Client: Which surface of the target does this 89-residue minibinder cover?

Consultant: A patch made mostly of loops on the abasic site processing protein from Rhodospirillales, with a tryptophan and a proline among glutamates and arginines. All structures and binding changes here are computed, not measured in a lab.

Client: The target sequence is: MCSRFELNHPAREVRTRFHLSEPPILARPGETRPTDMALVIGPRGARLARWGLPVEWETRPLINARAETLASRPTFRPLLAGGRVLVPASWWWEWRVEGKHRIKTRLSPVDGHILALAGLFDGERFVIVTCAASEQIFPLNDRMPVLLGEDAARDWLDPKTPAAAASRGLLPSEMALELTAETPPPAQGDLF

The starting binder is: NEELKKQSEALLKLLRKLVKEFGDEDLHADEKIYKKNEGAFQAILEEFLKTGDIEAVVKKAEGMSKEEKKAFINFLINQYVEMKEYLAQ

Predicted structure:
């Protein structure tokens, strides 16, 4: 499950990366968690949206949608036609299990470019589209966010591209990633 | 349509109970397990829609594996959302 990411690039670089007419208004700096506001890019430009789609059957919102089943899931199927967005990110996190410990691990592109995660947006709230993990990611999680390259991102964002065609780009990325273990100092509770 | 509305409300109550009892952070289920059990899940749903008996469904779900519980809850979510889509037309 993709549950943590950060956009840590200046607004002017986001503008350039995504061809925006002006630098976007960015969300609060730091780690983005479920229910936080984050930048999304739709066909009409950038805006802030809340991470998590509310549902009637529990209090926790949906934060991910699996690429493999989008068209068949009634929850996500309506968003495929007009709700496709990009979610800019500098990196995301996964947790590697080592014995009793979970090692927070940052995954970032080796060249430092801004990632374009595939997202679905309902006008206020968004979810991140996930796929099967690449070989590099699999030791940490069997899922990863869909990281779109330039051509796939253009197709995903274009409302004139049919949903089936746009969805063909929702594949595990072969992008070179740097994995950085981030082990915070132990709190008393964490020692047990 | 009034009957379908009552059924959707009953199913939502069942879903809230099952998610509270058996829910996990990731309710996504293995597609092979989902497809293998879809017929049995449909039969449980059809009996529930006739009886309204939430505790009978909870008891059947207690006998399922962890992955089967996730698949069952996902099946019921999909049915509920489709009922709501139909009612919204």

Each mutant is compared with the parent, the best design so far. Binder Asn78, in helix 4, rests against target Pro74. Should N78D go into the affinity-maturation round?

Consultant: Yes; it is predicted to boost binding, and it joins the parent. Asp78 keeps the proline contact and forms a salt bridge with target Arg73, which probably explains the gain. Binder Glu31 loses its bridge to that arginine, while Glu82 takes over from Glu85 at target Arg77.

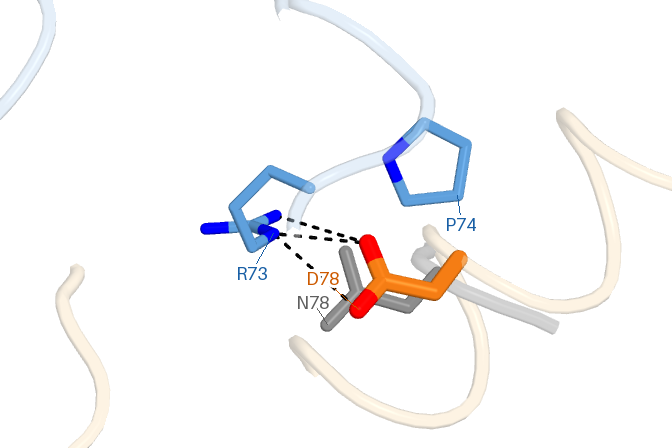
N78D beside target Arg73 and Pro74, with the old side chain gray, the new one orange and target residues blue. Each close-up shows one of several predicted models, with close polar atoms joined by dashes; a bond that most other predictions lack is treated as absent in the text.

Client: Binder Tyr80 hydrogen-bonds to target Glu56 and touches Trp57; binder Val81 meets target Trp57 and Pro74. True or false: Y80N+V81M and the parent bind about equally?

Consultant: False; predicted binding is far worse. No reliable binding arrangement emerges. Losing the aromatic ring beside the tryptophan may matter, but neither replacement can be blamed alone.

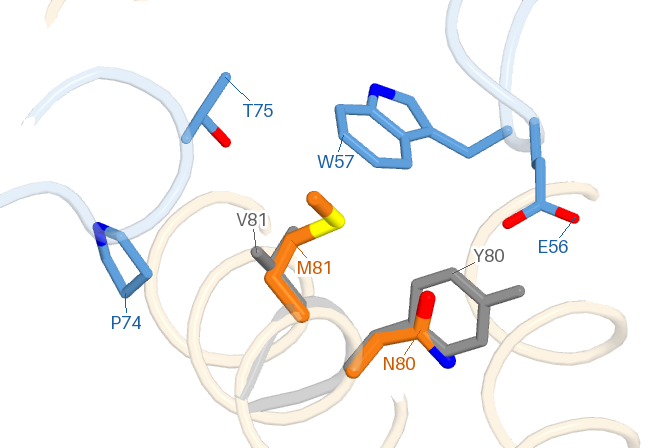
Y80N+V81M laid onto the parent's pose, with target Glu56, Trp57, Pro74 and Thr75.

Client: Binder Asn74, in helix 4, hydrogen-bonds to target Arg73. Could N74Q give a tighter hold?

Consultant: No, the modelled hold is looser. Gln74 touches the arginine without that bond, and binder Asp78 no longer packs against it. The longer amide may fit this spot less well.

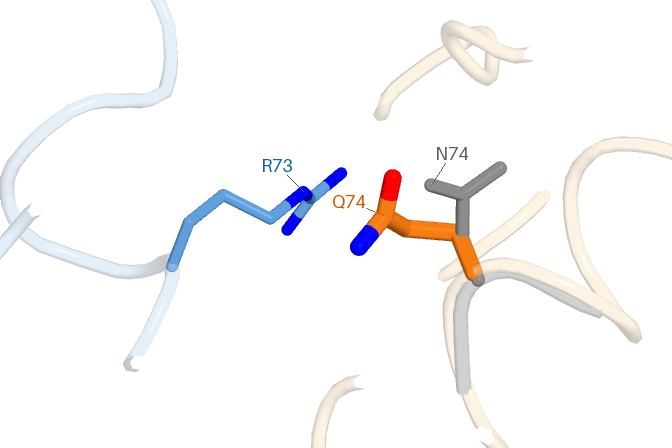
N74Q beside target Arg73.

Client: Binder Glu31, in helix 2, only grazes target Glu68 and Thr69. Does E31Q improve recognition?

Consultant: No; predicted recognition is essentially unaffected, and the parent stays. Gln31 lies against target Thr69. The glutamate has no salt bridge in this parent, so its charge is probably dispensable.

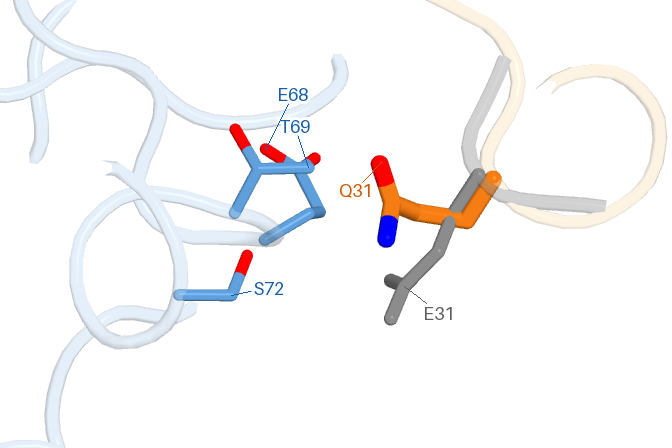
E31Q with target Glu68, Thr69 and Ser72.

Client: Binder Leu15, in helix 1, just brushes target Trp57. In the model, does L15F tighten or loosen the complex?

Consultant: It loosens it greatly, and the binder cannot be placed with confidence. The larger ring might crowd its neighbours, though no contacts are available to confirm that.

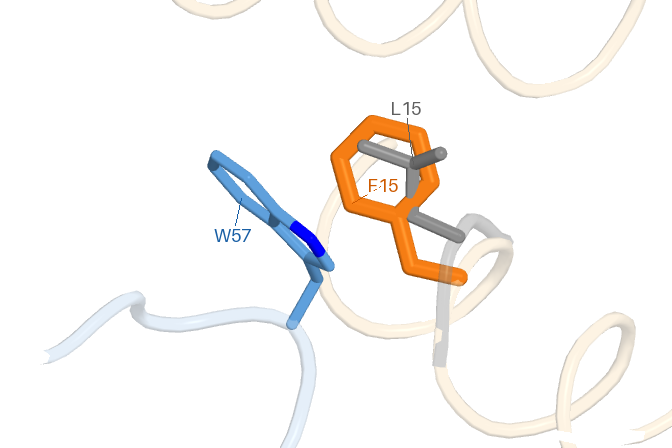
L15F laid onto the parent's pose, beside target Trp57.

Client: Binder Asn74 hydrogen-bonds to target Arg73, and binder Asp78 pairs with the same arginine's charge. If we make N74E+D78L, do we lose affinity?

Consultant: Yes, predicted affinity falls steeply. Glu74 forms its own bridge to target Arg73, but Leu78 touches only target Pro74, and binder Glu82 loses its contacts with target Pro74 and Arg77. An acid at 74 apparently cannot stand in for one at 78.

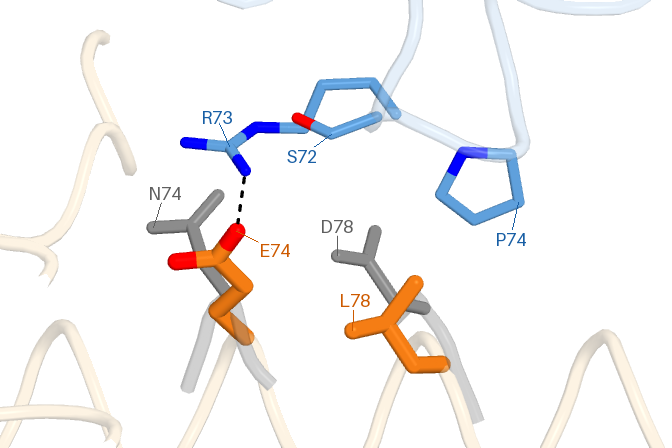
N74E+D78L with target Ser72, Arg73 and Pro74.

Client: In the binder's loop, Leu27 has no steady target contact, and His28 leans on target Arg66. Should L27Q+H28N go forward for affinity maturation?

Consultant: Yes; computed binding improves, and both enter the parent. Gln27 hydrogen-bonds to target Glu58. Asn28 bonds to the backbone of target Asn64 and, through its own backbone, to target Arg66. Binder Glu85 also regains its bridge to target Arg77. Amides seem to suit this polar surface, though the credit belongs to the pair.

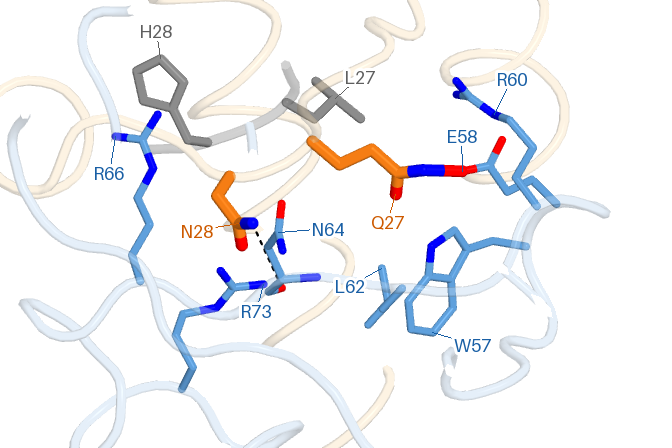
L27Q+H28N among target residues including Glu58, Asn64 and Arg66.

Client: Binder Leu12 lies against target Glu56 and Trp57, and binder Ile77 also meets that tryptophan. I claim L12Y+I77Q binds about as well as the parent. True or false?

Consultant: False; it is predicted to bind far worse. Gln77 still touches target Trp57, but Tyr12 keeps only Glu56. Binder Leu15 and Val19 now reach the tryptophan, while Val81 loses it and Arg16 loses its bond to the target backbone. Together, the replacements probably disturb the nonpolar fit around the ring.

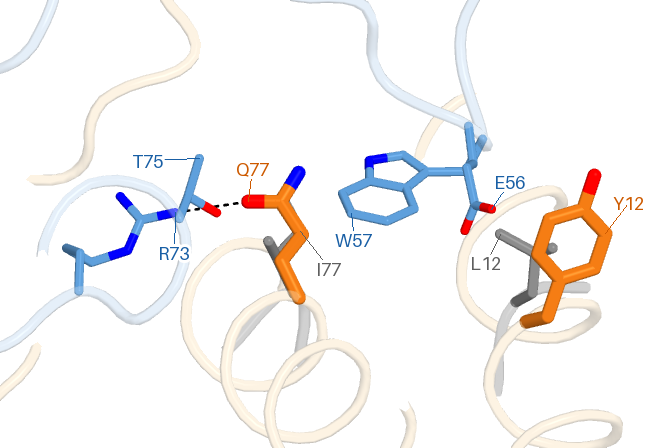
L12Y+I77Q with target Glu56, Trp57, Arg73 and Thr75.

Client: The backbone of binder Ala29 bonds to target Arg66, while binder Glu82 touches target Pro74 and bridges to Arg77. Could A29Q+E82V tighten the hold?

Consultant: No, the expected hold stays similar, and neither is kept. Gln29 only skims target Arg66 and Arg73; Val82 retains the proline contact without the bridge. The binder's loop also loses bonds to target Arg66 and Glu58, so the contacts leave this tolerance unexplained.

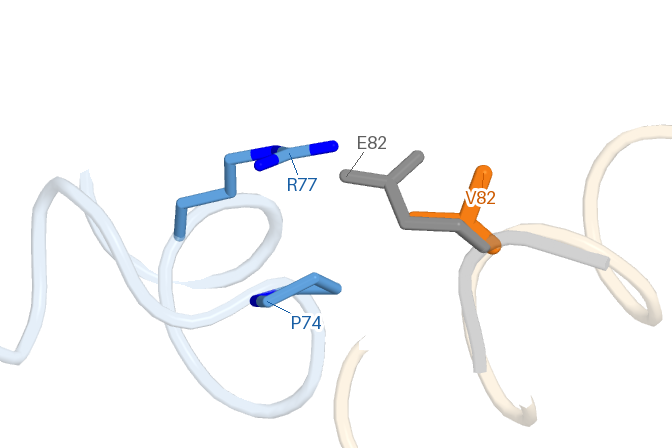
E82V beside target Pro74 and Arg77.

Client: Binder Gln27 hydrogen-bonds to target Glu58. Does Q27M confer better recognition?

Consultant: No; modelled recognition is about the same, so Gln27 stays. Met27 scarcely reaches target Arg60, and two binder backbone bonds to target Arg66 disappear. These loop bonds seem inessential.

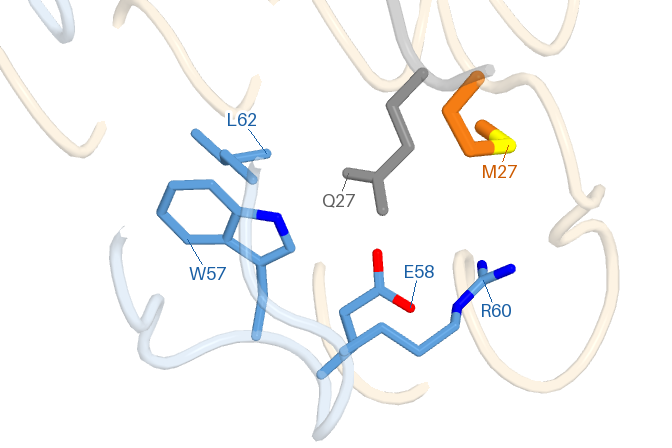
Q27M with target Trp57, Glu58, Arg60 and Leu62.

Client: Binder Asn74 hydrogen-bonds to target Arg73, and binder Glu85 bridges to target Arg77. Does N74L+E85Q tighten or loosen the modelled complex?

Consultant: It tightens it, and this mutant becomes the parent. Leu74 lies against target Arg73, and Gln85 bonds to the backbone of target Pro74. Binder Gln27 gains a bond to target Trp57, and binder Glu31 bridges to Arg73 again. Leucine may suit the arginine's hydrocarbon stretch better than glutamine does, but either replacement could be responsible.

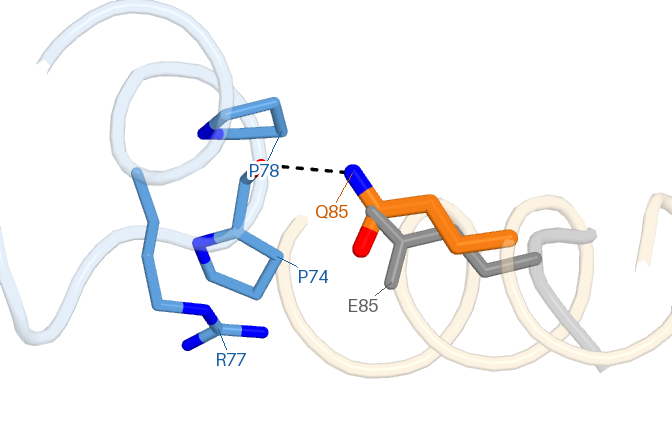
E85Q with target Pro74, Arg77 and Pro78.

Client: Binder Asn28 now simply rests against target Arg66. Does making N28R cost us affinity?

Consultant: Yes, computed affinity drops sharply. The binder docks differently, with Arg28 bonding to target Asn8 and touching Pro29. A long, positive side chain is plausibly unwelcome beside target Arg66.

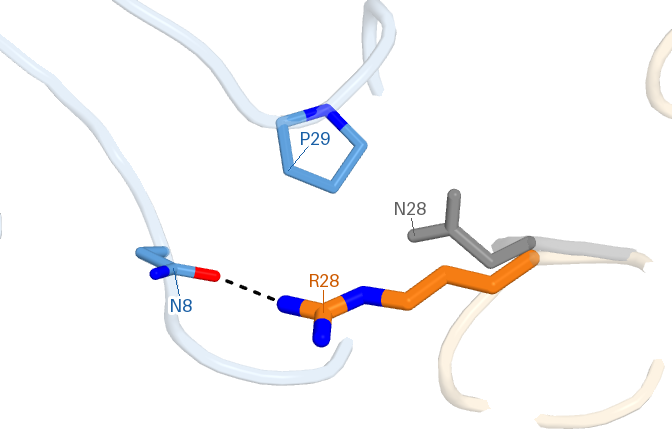
N28R near target Asn8 and Pro29, with the parent laid onto the new pose.

Client: In the binder's loop, Glu25 grazes target Met1 and Arg60; in helix 4, Gln85 bonds to the backbone of target Pro74. Does E25Y+Q85I belong in the affinity-maturation round?

Consultant: No; it is predicted to undermine binding. Tyr25 hydrogen-bonds to target Trp57 and Glu58, while binder Gln27 loses its bonds to both. Ile85 touches target Pro74, but its side chain cannot hydrogen-bond. Either change might account for the decline.

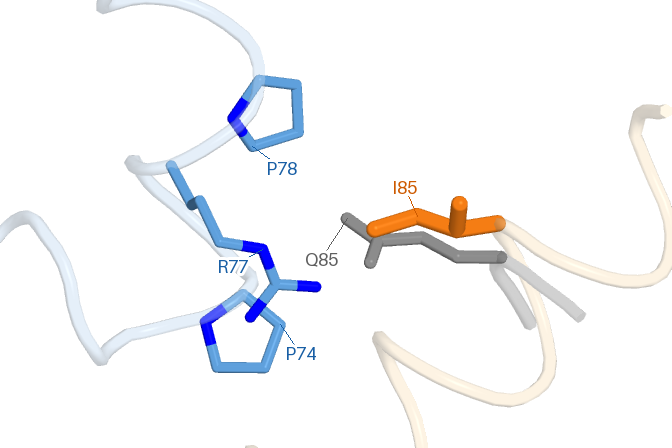
Q85I with target Pro74, Arg77 and Pro78.

Client: Binder Asp24 bonds through its backbone to target Arg60, and binder Asp78 bridges to target Arg73 while touching Pro74. True or false: D24Y+D78W binds much like the parent?

Consultant: False; expected binding is far worse, with no trustworthy placement of the binder. Trading the aspartate at 78 for a bulky, uncharged ring is a likely cause, although Tyr24 may contribute.

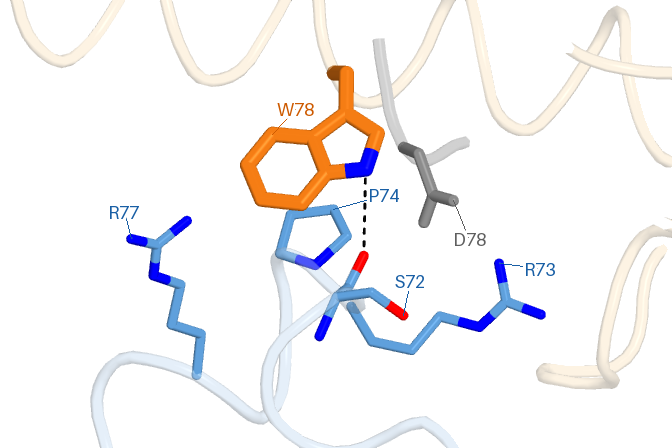
D78W with target Ser72, Arg73, Pro74 and Arg77.

Client: Binder Glu25 hardly reaches the target, and binder Glu62, in helix 3, has no steady contact. Could E25D+E62K give a firmer hold?

Consultant: No, the predicted hold is similar, and the parent stays. Neither new residue makes a lasting contact, which probably explains the tolerance. Binder Gln27 swaps its bonds with target Trp57 and Glu58 for one with Thr75.

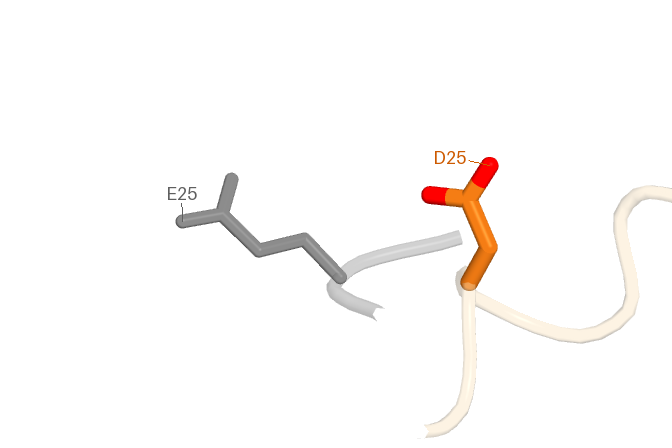
E25D, with the parent laid onto the new pose and no target residue close enough to draw.

Client: And E25P, at the same loop position that brushes target Met1 and Arg60: does it improve recognition?

Consultant: No; computed recognition is about the same, and it is not kept. Pro25 has no steady partner, and binder Gln27 again loses both bonds, now touching target Phe76. The loop apparently accommodates a rigid residue here.

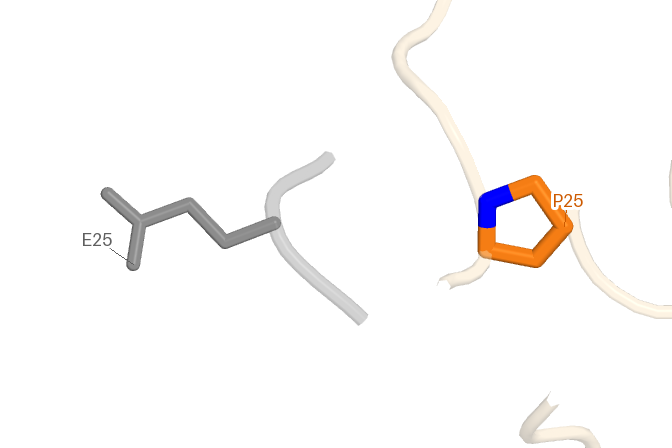
E25P, with the parent laid onto the new pose and no target residue within drawing range.

Client: Binder Asp78 pairs with target Arg73 and touches Pro74. In the model, does D78F tighten or loosen the complex?

Consultant: It loosens it greatly. Phe78 keeps the proline contact, but the salt bridge is gone and the binder shifts. This single replacement suggests that nonpolar bulk is a poor substitute for a small acid facing the arginine.

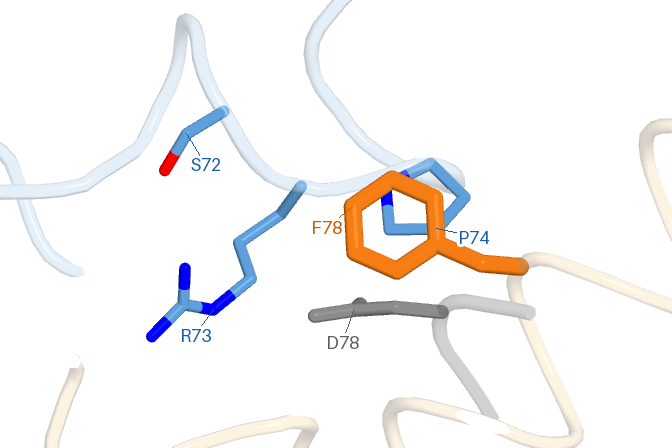
D78F with target Ser72, Arg73 and Pro74.

Client: Binder Gln27 bonds to target Trp57 and Glu58 and touches Leu62; binder Asp78 bridges to target Arg73. If we make Q27V+D78Q, do we lose affinity?

Consultant: Yes, predicted affinity falls a long way, and no dependable complex emerges. Since methionine is tolerated at 27 in an earlier parent, the lost charge at 78 is the likelier cause, but valine's effect is not isolated.

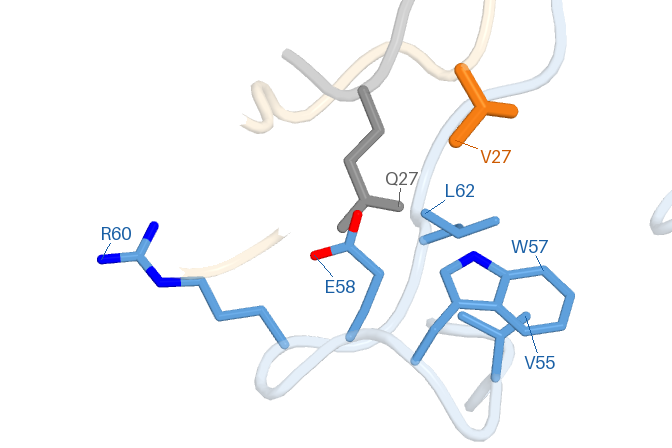
Q27V with target Val55, Trp57, Glu58, Arg60 and Leu62.

Client: Which design is best overall?

Consultant: The one carrying L27Q+H28N+N74L+N78D+E85Q, with a confidently modelled interface and far better predicted binding than the start. Its sequence is: NEELKKQSEALLKLLRKLVKEFGDEDQNADEKIYKKNEGAFQAILEEFLKTGDIEAVVKKAEGMSKEEKKAFILFLIDQYVEMKQYLAQ

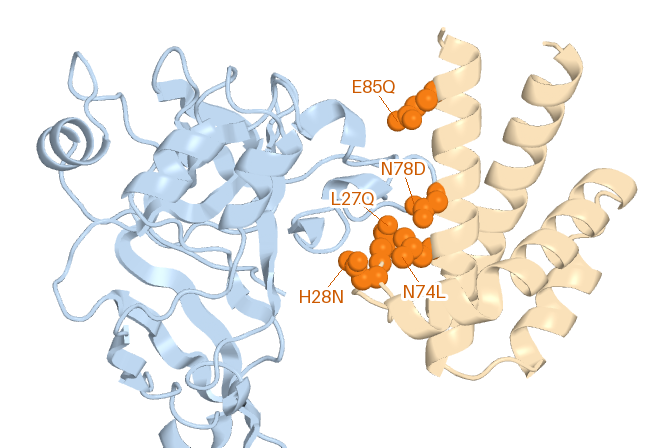
The whole final complex, with the target pale blue, the binder pale orange and side chains that differ from the start as orange spheres.

Client: So what does this target want from a binder?

Consultant: The predictions favor a snug, largely nonpolar surround for target Trp57, supplied by binder Leu12, Ile77, Tyr80 and Val81, with binder Arg16 and Tyr80 hydrogen-bonding to target Glu56. They also favor aspartate at binder position 78, facing target Arg73 and Pro74. Binder Gln27 with Asn28, and Leu74 with Gln85, are supported as pairs, while positions 25 and 31 tolerate the single replacements tried.

In the binder, the predictions argue against nonpolar bulk or loss of charge at 78, arginine at 28, phenylalanine at 15, glutamine at 74, and paired changes of size and polarity around the target's tryptophan.